User: What surface does this minibinder cover on its target, an RNA polymerase sigma-70 region 2 domain-containing protein?

Target: MPIQLEFNFDELPERKTDLPHYEAPKNDNERLLNYQWDYKRGDEAALNKMYELGYNIALRYISTHAKKNPHIAKLDKSRREEKAHNAITYIIARYLQIQDFTIHKSFTSYIYLRVQHELFYKRKVDDIVSFIDLDTIQI

Starting binder: NSEREMLKAISKLEKSFDMGAVLSAVLKANAEIEEEAESMSDEEIADRVIEKAMEDSGLTKDEARAGYLVVQFFMNPDGVEEKAEELAEILESQ

Co-folded model of the target and the binder:
Amino acid sequence: MPIQLEFNFDELPERKTDLPHYEAPKNDNERLLNYQWDYKRGDEAALNKMYELGYNIALRYISTHAKKNPHIAKLDKSRREEKAHNAITYIIARYLQIQDFTIHKSFTSYIYLRVQHELFYKRKVDDIVSFIDLDTIQI
Amino acid sequence: NSEREMLKAISKLEKSFDMGAVLSAVLKANAEIEEEAESMSDEEIADRVIEKAMEDSGLTKDEARAGYLVVQFFMNPDGVEEKAEELAEILESQ
């Protein structure tokens, strides 16, 4: 499930050598931070590693919520995978690439927050369903 | 632009707070009041979640307020500028 993100290499970040590195990352958060920093240093392979780890963290988080929330438990495998994909790709594409933002301490918190968005976001017109207002029909 | 300012504020908060613990507590509190929230205004919900996060997890009021703003930024993108301003005020009081 690797993604190929749009990247404008005329606008690459200039802070590559400033970024930290954990020599022996002790948890997934530190591994994600290392992948992000390596990617910003120009290691393009780190992008795929960041996506794969972030995707798996997002999926595990969704599974945890499914144990306690029947509305989430109803999501089939394909729906859960889509939501995990959306969560990590939004962070990479929107925050890290377009906004040129660098996460410094808790990458996993951003993953959890984007998953919360995917699971619980309510559009302003969700209660008044309109064929025009949605990419897909929701009831 | 407003989204980038909010991201910057969140990054600054991580220097003052254990944001992982704060967010976990606020998210838990938010989930626990979900049923009663259906009959409450947005202000009542915010007050209740903040109070519950403080009571259940020992957060300070500023920690719970900051955590709630961050959660709301991700859950409801409206009013991002107001959220960022309030978060900045919390930062200045630290």

Reply: It covers two helical stretches and the loop between them. The target offers Tyr95, Phe101, Tyr110 and Leu113 for nonpolar packing, alongside polar Arg94, Gln99 and Lys105. All structures and outcomes here are computed predictions, with no binding measurements behind them.

User: What does E3Y do in the binder's first helix?

Reply: It is predicted to impair binding severely. Glu3 forms a salt bridge with target Arg94 and a hydrogen bond to Gln99. The tyrosine mutant cannot be placed reliably, perhaps because that charge pair anchors the helix.

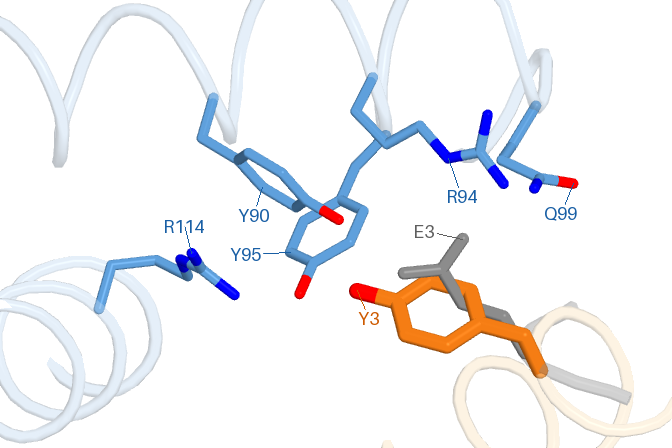
E3Y overlaid on the earlier pose near target Arg94 and Gln99, with the old side chain gray, the new one orange and target residues blue. Throughout, dashed lines are the polar contacts of just the one model drawn; some don't hold up in repeat predictions, and the text doesn't count them.

User: And D62S, in the fourth helix?

Reply: The calculation favors it, making this mutant the best design so far. Neither aspartate nor serine keeps a steady contact with the target, so the contacts do not explain the gain.

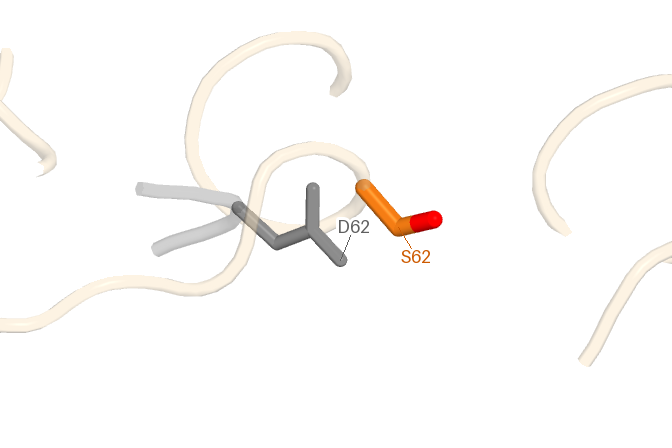
D62S, with no target residue close enough to draw.

User: What about adding L27Q in the second helix?

Reply: This mutant is predicted to bind much more tightly, and the edit is kept. Glutamine preserves leucine's packing against target Leu113, and its amide may suit the polar surroundings better. Elsewhere some contacts go, while binder Glu14 and Leu23 gain contacts with target Tyr110.

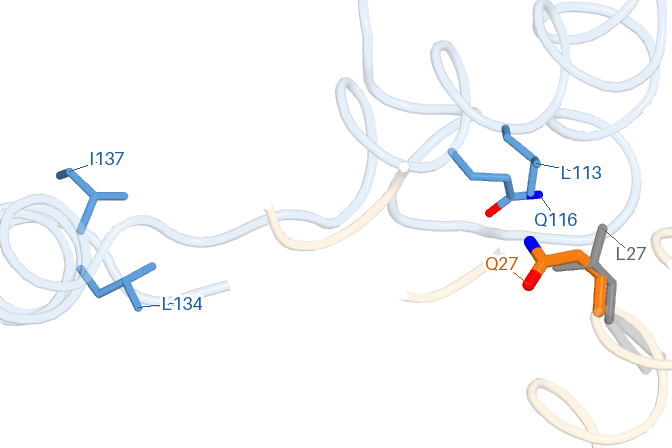
L27Q beside target Leu113 and Gln116.

User: How does P77D fare, in the loop after the fourth helix?

Reply: It is strongly disfavored by the calculation. Proline's packing against target Tyr121 gives way to a hydrogen bond, which seems a poor substitute for a rigid, nonpolar ring.

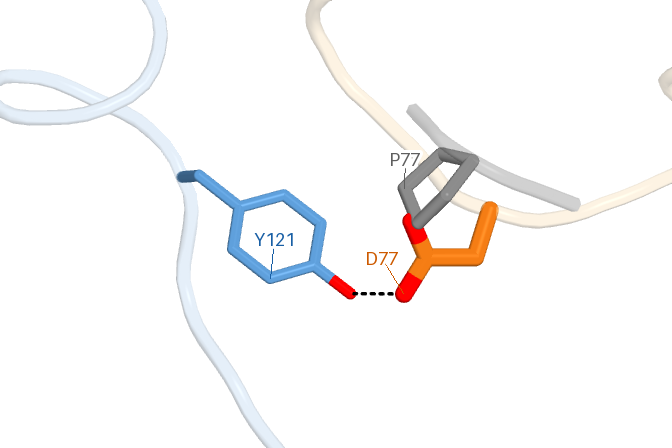
P77D beside target Tyr121.

User: What happens with E14I, in the first helix?

Reply: Affinity is expected to fall sharply. Glu14 lies against target Lys105 and Tyr110, hydrogen bonding to Tyr110 and the His104 backbone. Isoleucine's side chain cannot form such bonds, and no dependable binding arrangement emerges.

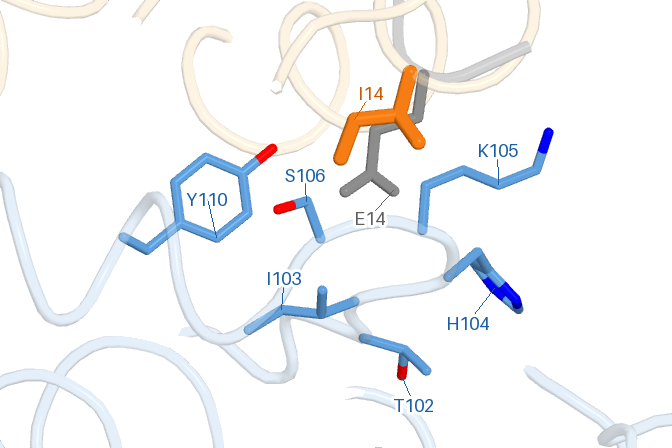
E14I overlaid on the earlier pose near target His104, Lys105 and Tyr110.

User: And E14L?

Reply: It too is predicted to impair binding greatly, and its placement is uncertain. Leucine suits helices better than isoleucine, so the missing polar group is a likelier cause than branching.

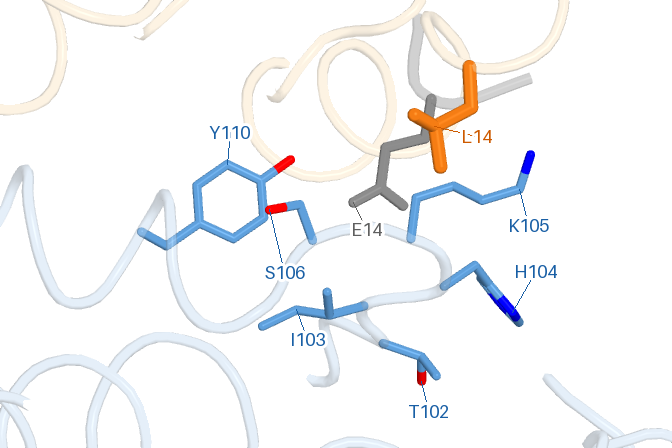
E14L overlaid on the earlier pose near target His104, Lys105 and Tyr110.

User: What does R4K do in the same helix?

Reply: It is expected to enhance affinity, and joins D62S and L27Q in the best design so far. Arginine hydrogen bonds to target Gln99 and the Ile98 backbone, whereas lysine only rests against Gln99. Binder Asn1 gains a hydrogen bond to Gln99, so the slimmer side chain may let the helix tip settle better.

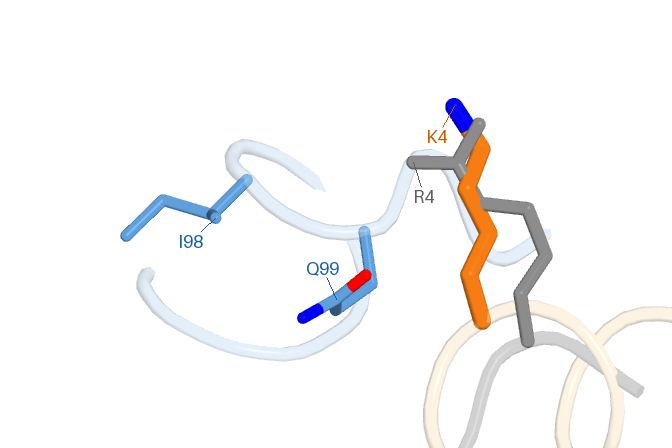
R4K beside target Ile98 and Gln99.

User: What if that position changes again, with K4N?

Reply: Much weaker binding is predicted. Asparagine hardly reaches target Gln99, and binder Asn1 and Glu3 lose their hydrogen bonds to it. Lysine's length probably matters.

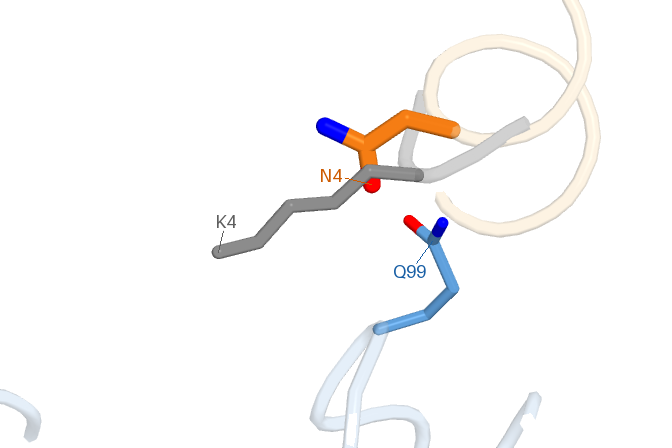
K4N beside target Gln99.

User: How about E14D?

Reply: Predicted binding is essentially unchanged, so Glu14 stays. Aspartate keeps the hydrogen bonds to target Tyr110 and the His104 and Lys105 backbone, adds bonds to Ser106 and gives up packing against Ile103. The carboxylate appears to matter more than its exact reach.

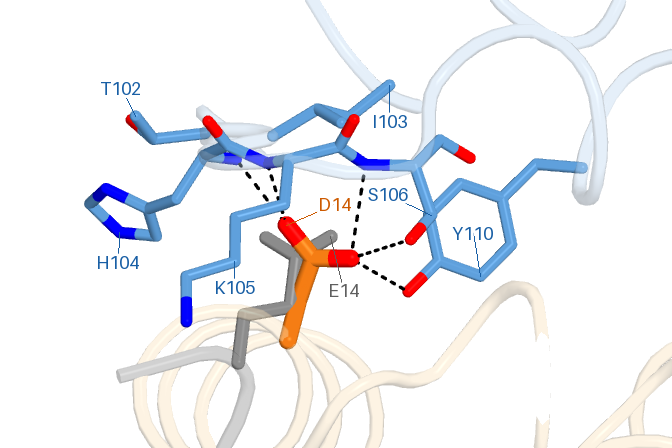
E14D near target His104, Lys105, Ser106 and Tyr110.

User: And P77N?

Reply: The calculation disfavors it heavily. Packing against target Tyr121 disappears, asparagine only grazes Tyr90, and the binder shifts. Since this replacement is neutral, aspartate's earlier result probably reflects the loss of proline more than the added charge.

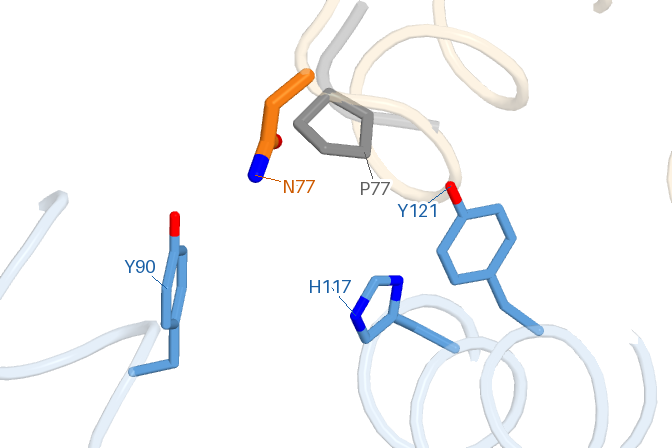
P77N near target Tyr90, His117 and Tyr121.

User: What comes of S11L, in the first helix?

Reply: It is expected to reduce affinity substantially. Serine touches target Phe101 and hydrogen bonds to His104 and the Thr102 backbone. Leucine lies against Phe101 and His104 but makes neither bond, and the extra nonpolar bulk apparently does not compensate.

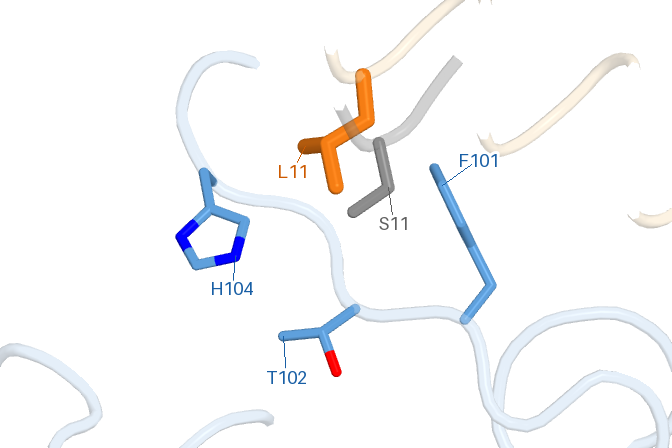
S11L beside target Phe101, Thr102 and His104.

User: What about E14M?

Reply: This mutant is predicted to bind far more weakly, and its position on the target is unresolved. Methionine is long and flexible, but presumably cannot replace glutamate's hydrogen bonds to the target loop and Tyr110.

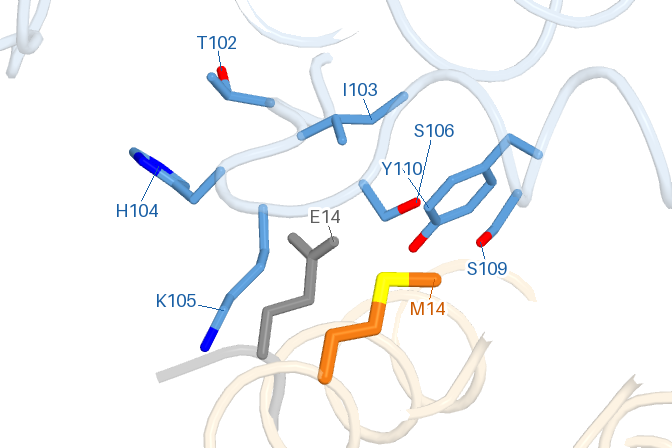
E14M overlaid on the earlier pose near target His104, Lys105 and Tyr110.

User: And S11N?

Reply: A large loss of affinity is expected. Asparagine still touches target Phe101 but, though polar, reproduces neither of serine's hydrogen bonds. Together with leucine, it suggests that this spot needs a small hydroxyl side chain.

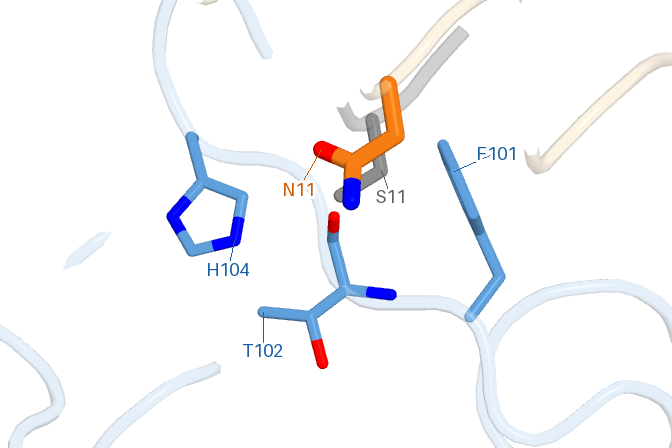
S11N beside target Phe101, Thr102 and His104.

User: How does E3Q fare?

Reply: It is predicted to impair binding markedly. The salt bridge to target Arg94 becomes a hydrogen bond, and the residue's contacts with Tyr95 and Gln99 vanish. Glutamine nearly matches glutamate in shape, which points to the charge as the important feature.

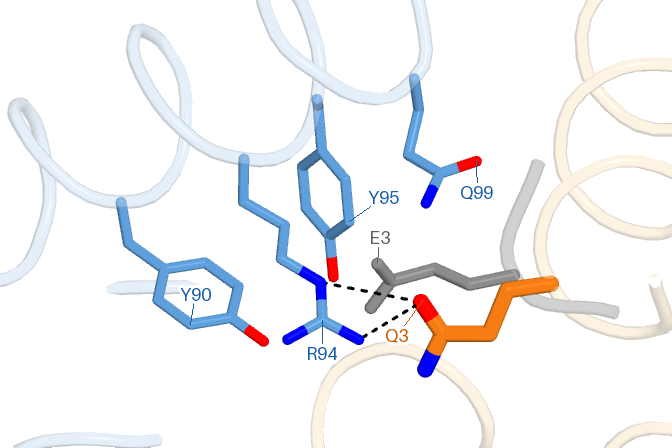
E3Q near target Arg94, Tyr95 and Gln99.

User: What does M75N do in the fourth helix?

Reply: The calculation strongly disfavors it. The backbone hydrogen bond to target His117 survives, but methionine's packing against Gln116 and His117 is gone. Asparagine is probably too short and polar to cover that surface.

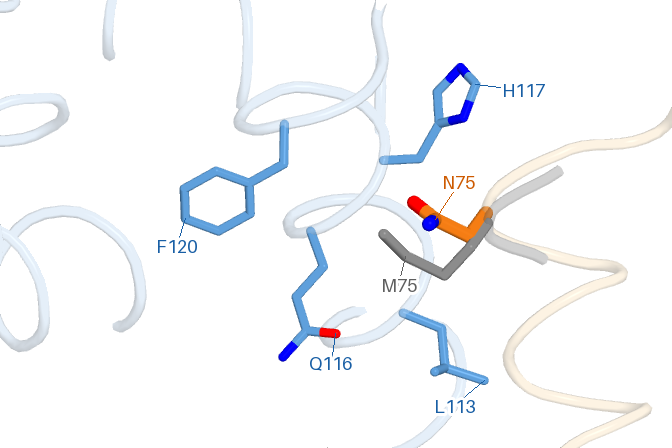
M75N near target Gln116, His117 and Phe120.

User: And I10V, in the first helix?

Reply: The prediction is much weaker binding. Valine touches target Phe101 and Tyr110 just as isoleucine does, so the partners alone do not explain it. Losing a methyl group may loosen the fit, and binder Asn1 also loses its hydrogen bond to target Gln99.

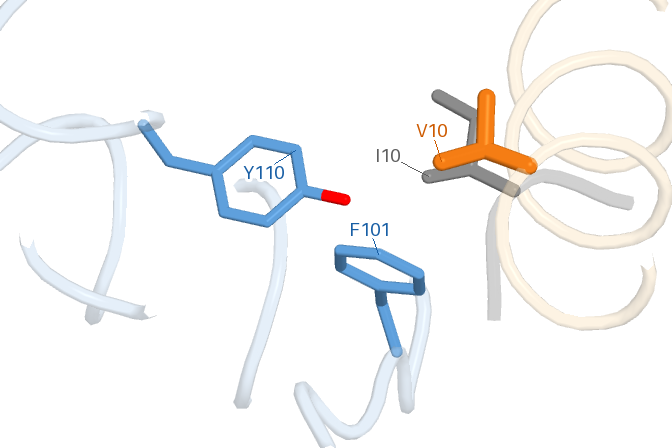
I10V beside target Phe101 and Tyr110.

User: What about K15D, further along that helix?

Reply: It is expected to reduce affinity. Lysine's packing against target His104 is exchanged for a hydrogen bond to it and a salt bridge with Lys105. However, binder Ile10 loses contact with target Phe101 and Tyr110, which may outweigh those polar gains.

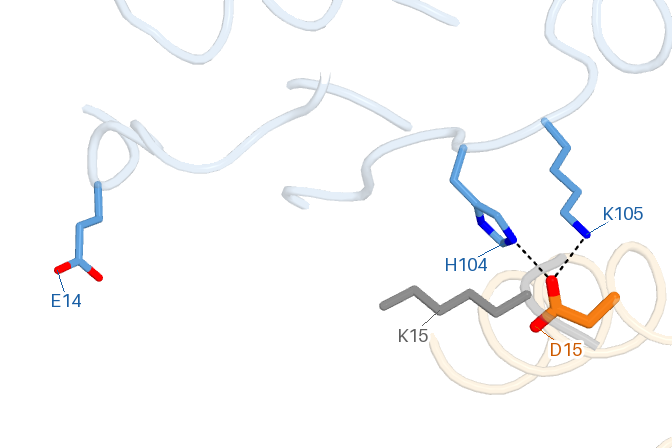
K15D near the target's His104, Lys105 and its own Glu14.

User: What happens with L7V, also in the first helix?

Reply: This mutant is predicted to bind much more weakly. Valine keeps leucine's contacts with target Tyr95 and Phe101 but misses Gln99, to which binder Asn1 and Glu3 also lose their hydrogen bonds. Leucine's reach may hold this end of the helix in place.

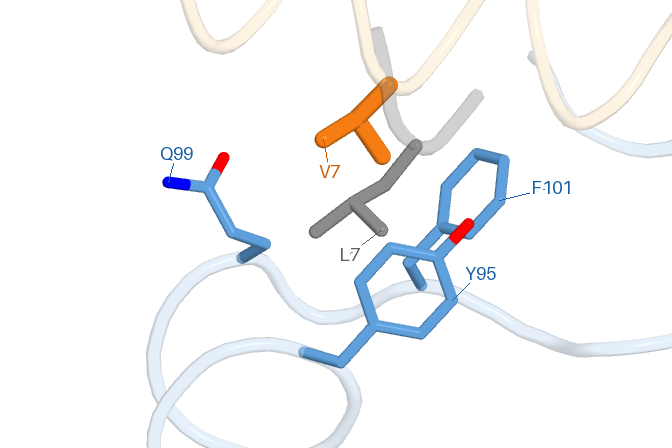
L7V beside target Tyr95, Gln99 and Phe101.

User: Which design comes out best overall?

Reply: The one carrying R4K, L27Q and D62S. It is predicted to bind far more tightly than the starting binder, with a confidently modelled interface.

Its sequence: NSEKEMLKAISKLEKSFDMGAVLSAVQKANAEIEEEAESMSDEEIADRVIEKAMEDSGLTKSEARAGYLVVQFFMNPDGVEEKAEELAEILESQ

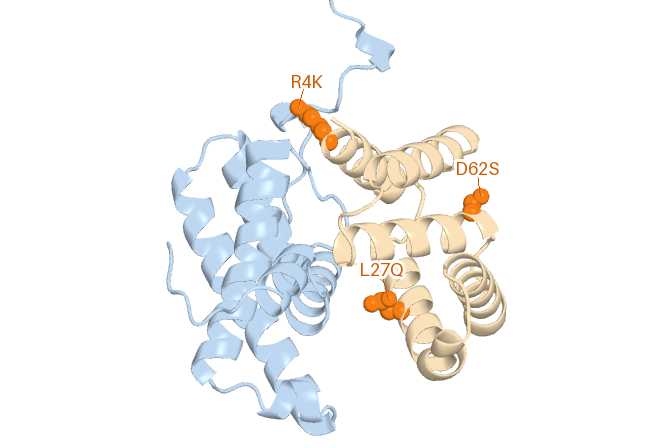
The final complex, with the target pale blue, the binder pale orange and the side chains changed from the start as orange spheres.

User: What does this target want from a binder?

Reply: The predictions favor a first helix with two acidic anchors: glutamate at position 3 for target Arg94, and glutamate or aspartate at 14 for the target's loop backbone and Tyr110. Between them, they favor Leu7 and Ile10 against the aromatic patch around target Phe101, and a small Ser11 bonding to the loop. At position 4, beside target Gln99, lysine is preferred to arginine or asparagine.

Elsewhere, they favor binder Gln27, which in the final model touches target Leu113 and hydrogen bonds to Gln116, along with Met75 against target Gln116 and His117, and Pro77 against target Tyr121. Binder Ser62 is favored without a steady contact. Binder Phe74 spans target Tyr95, Tyr110, Leu113 and Arg114, though no edit tests it.

The calculation argues against removing either acidic anchor, shortening the nonpolar side chains, enlarging Ser11 or trading established packing for new polar contacts.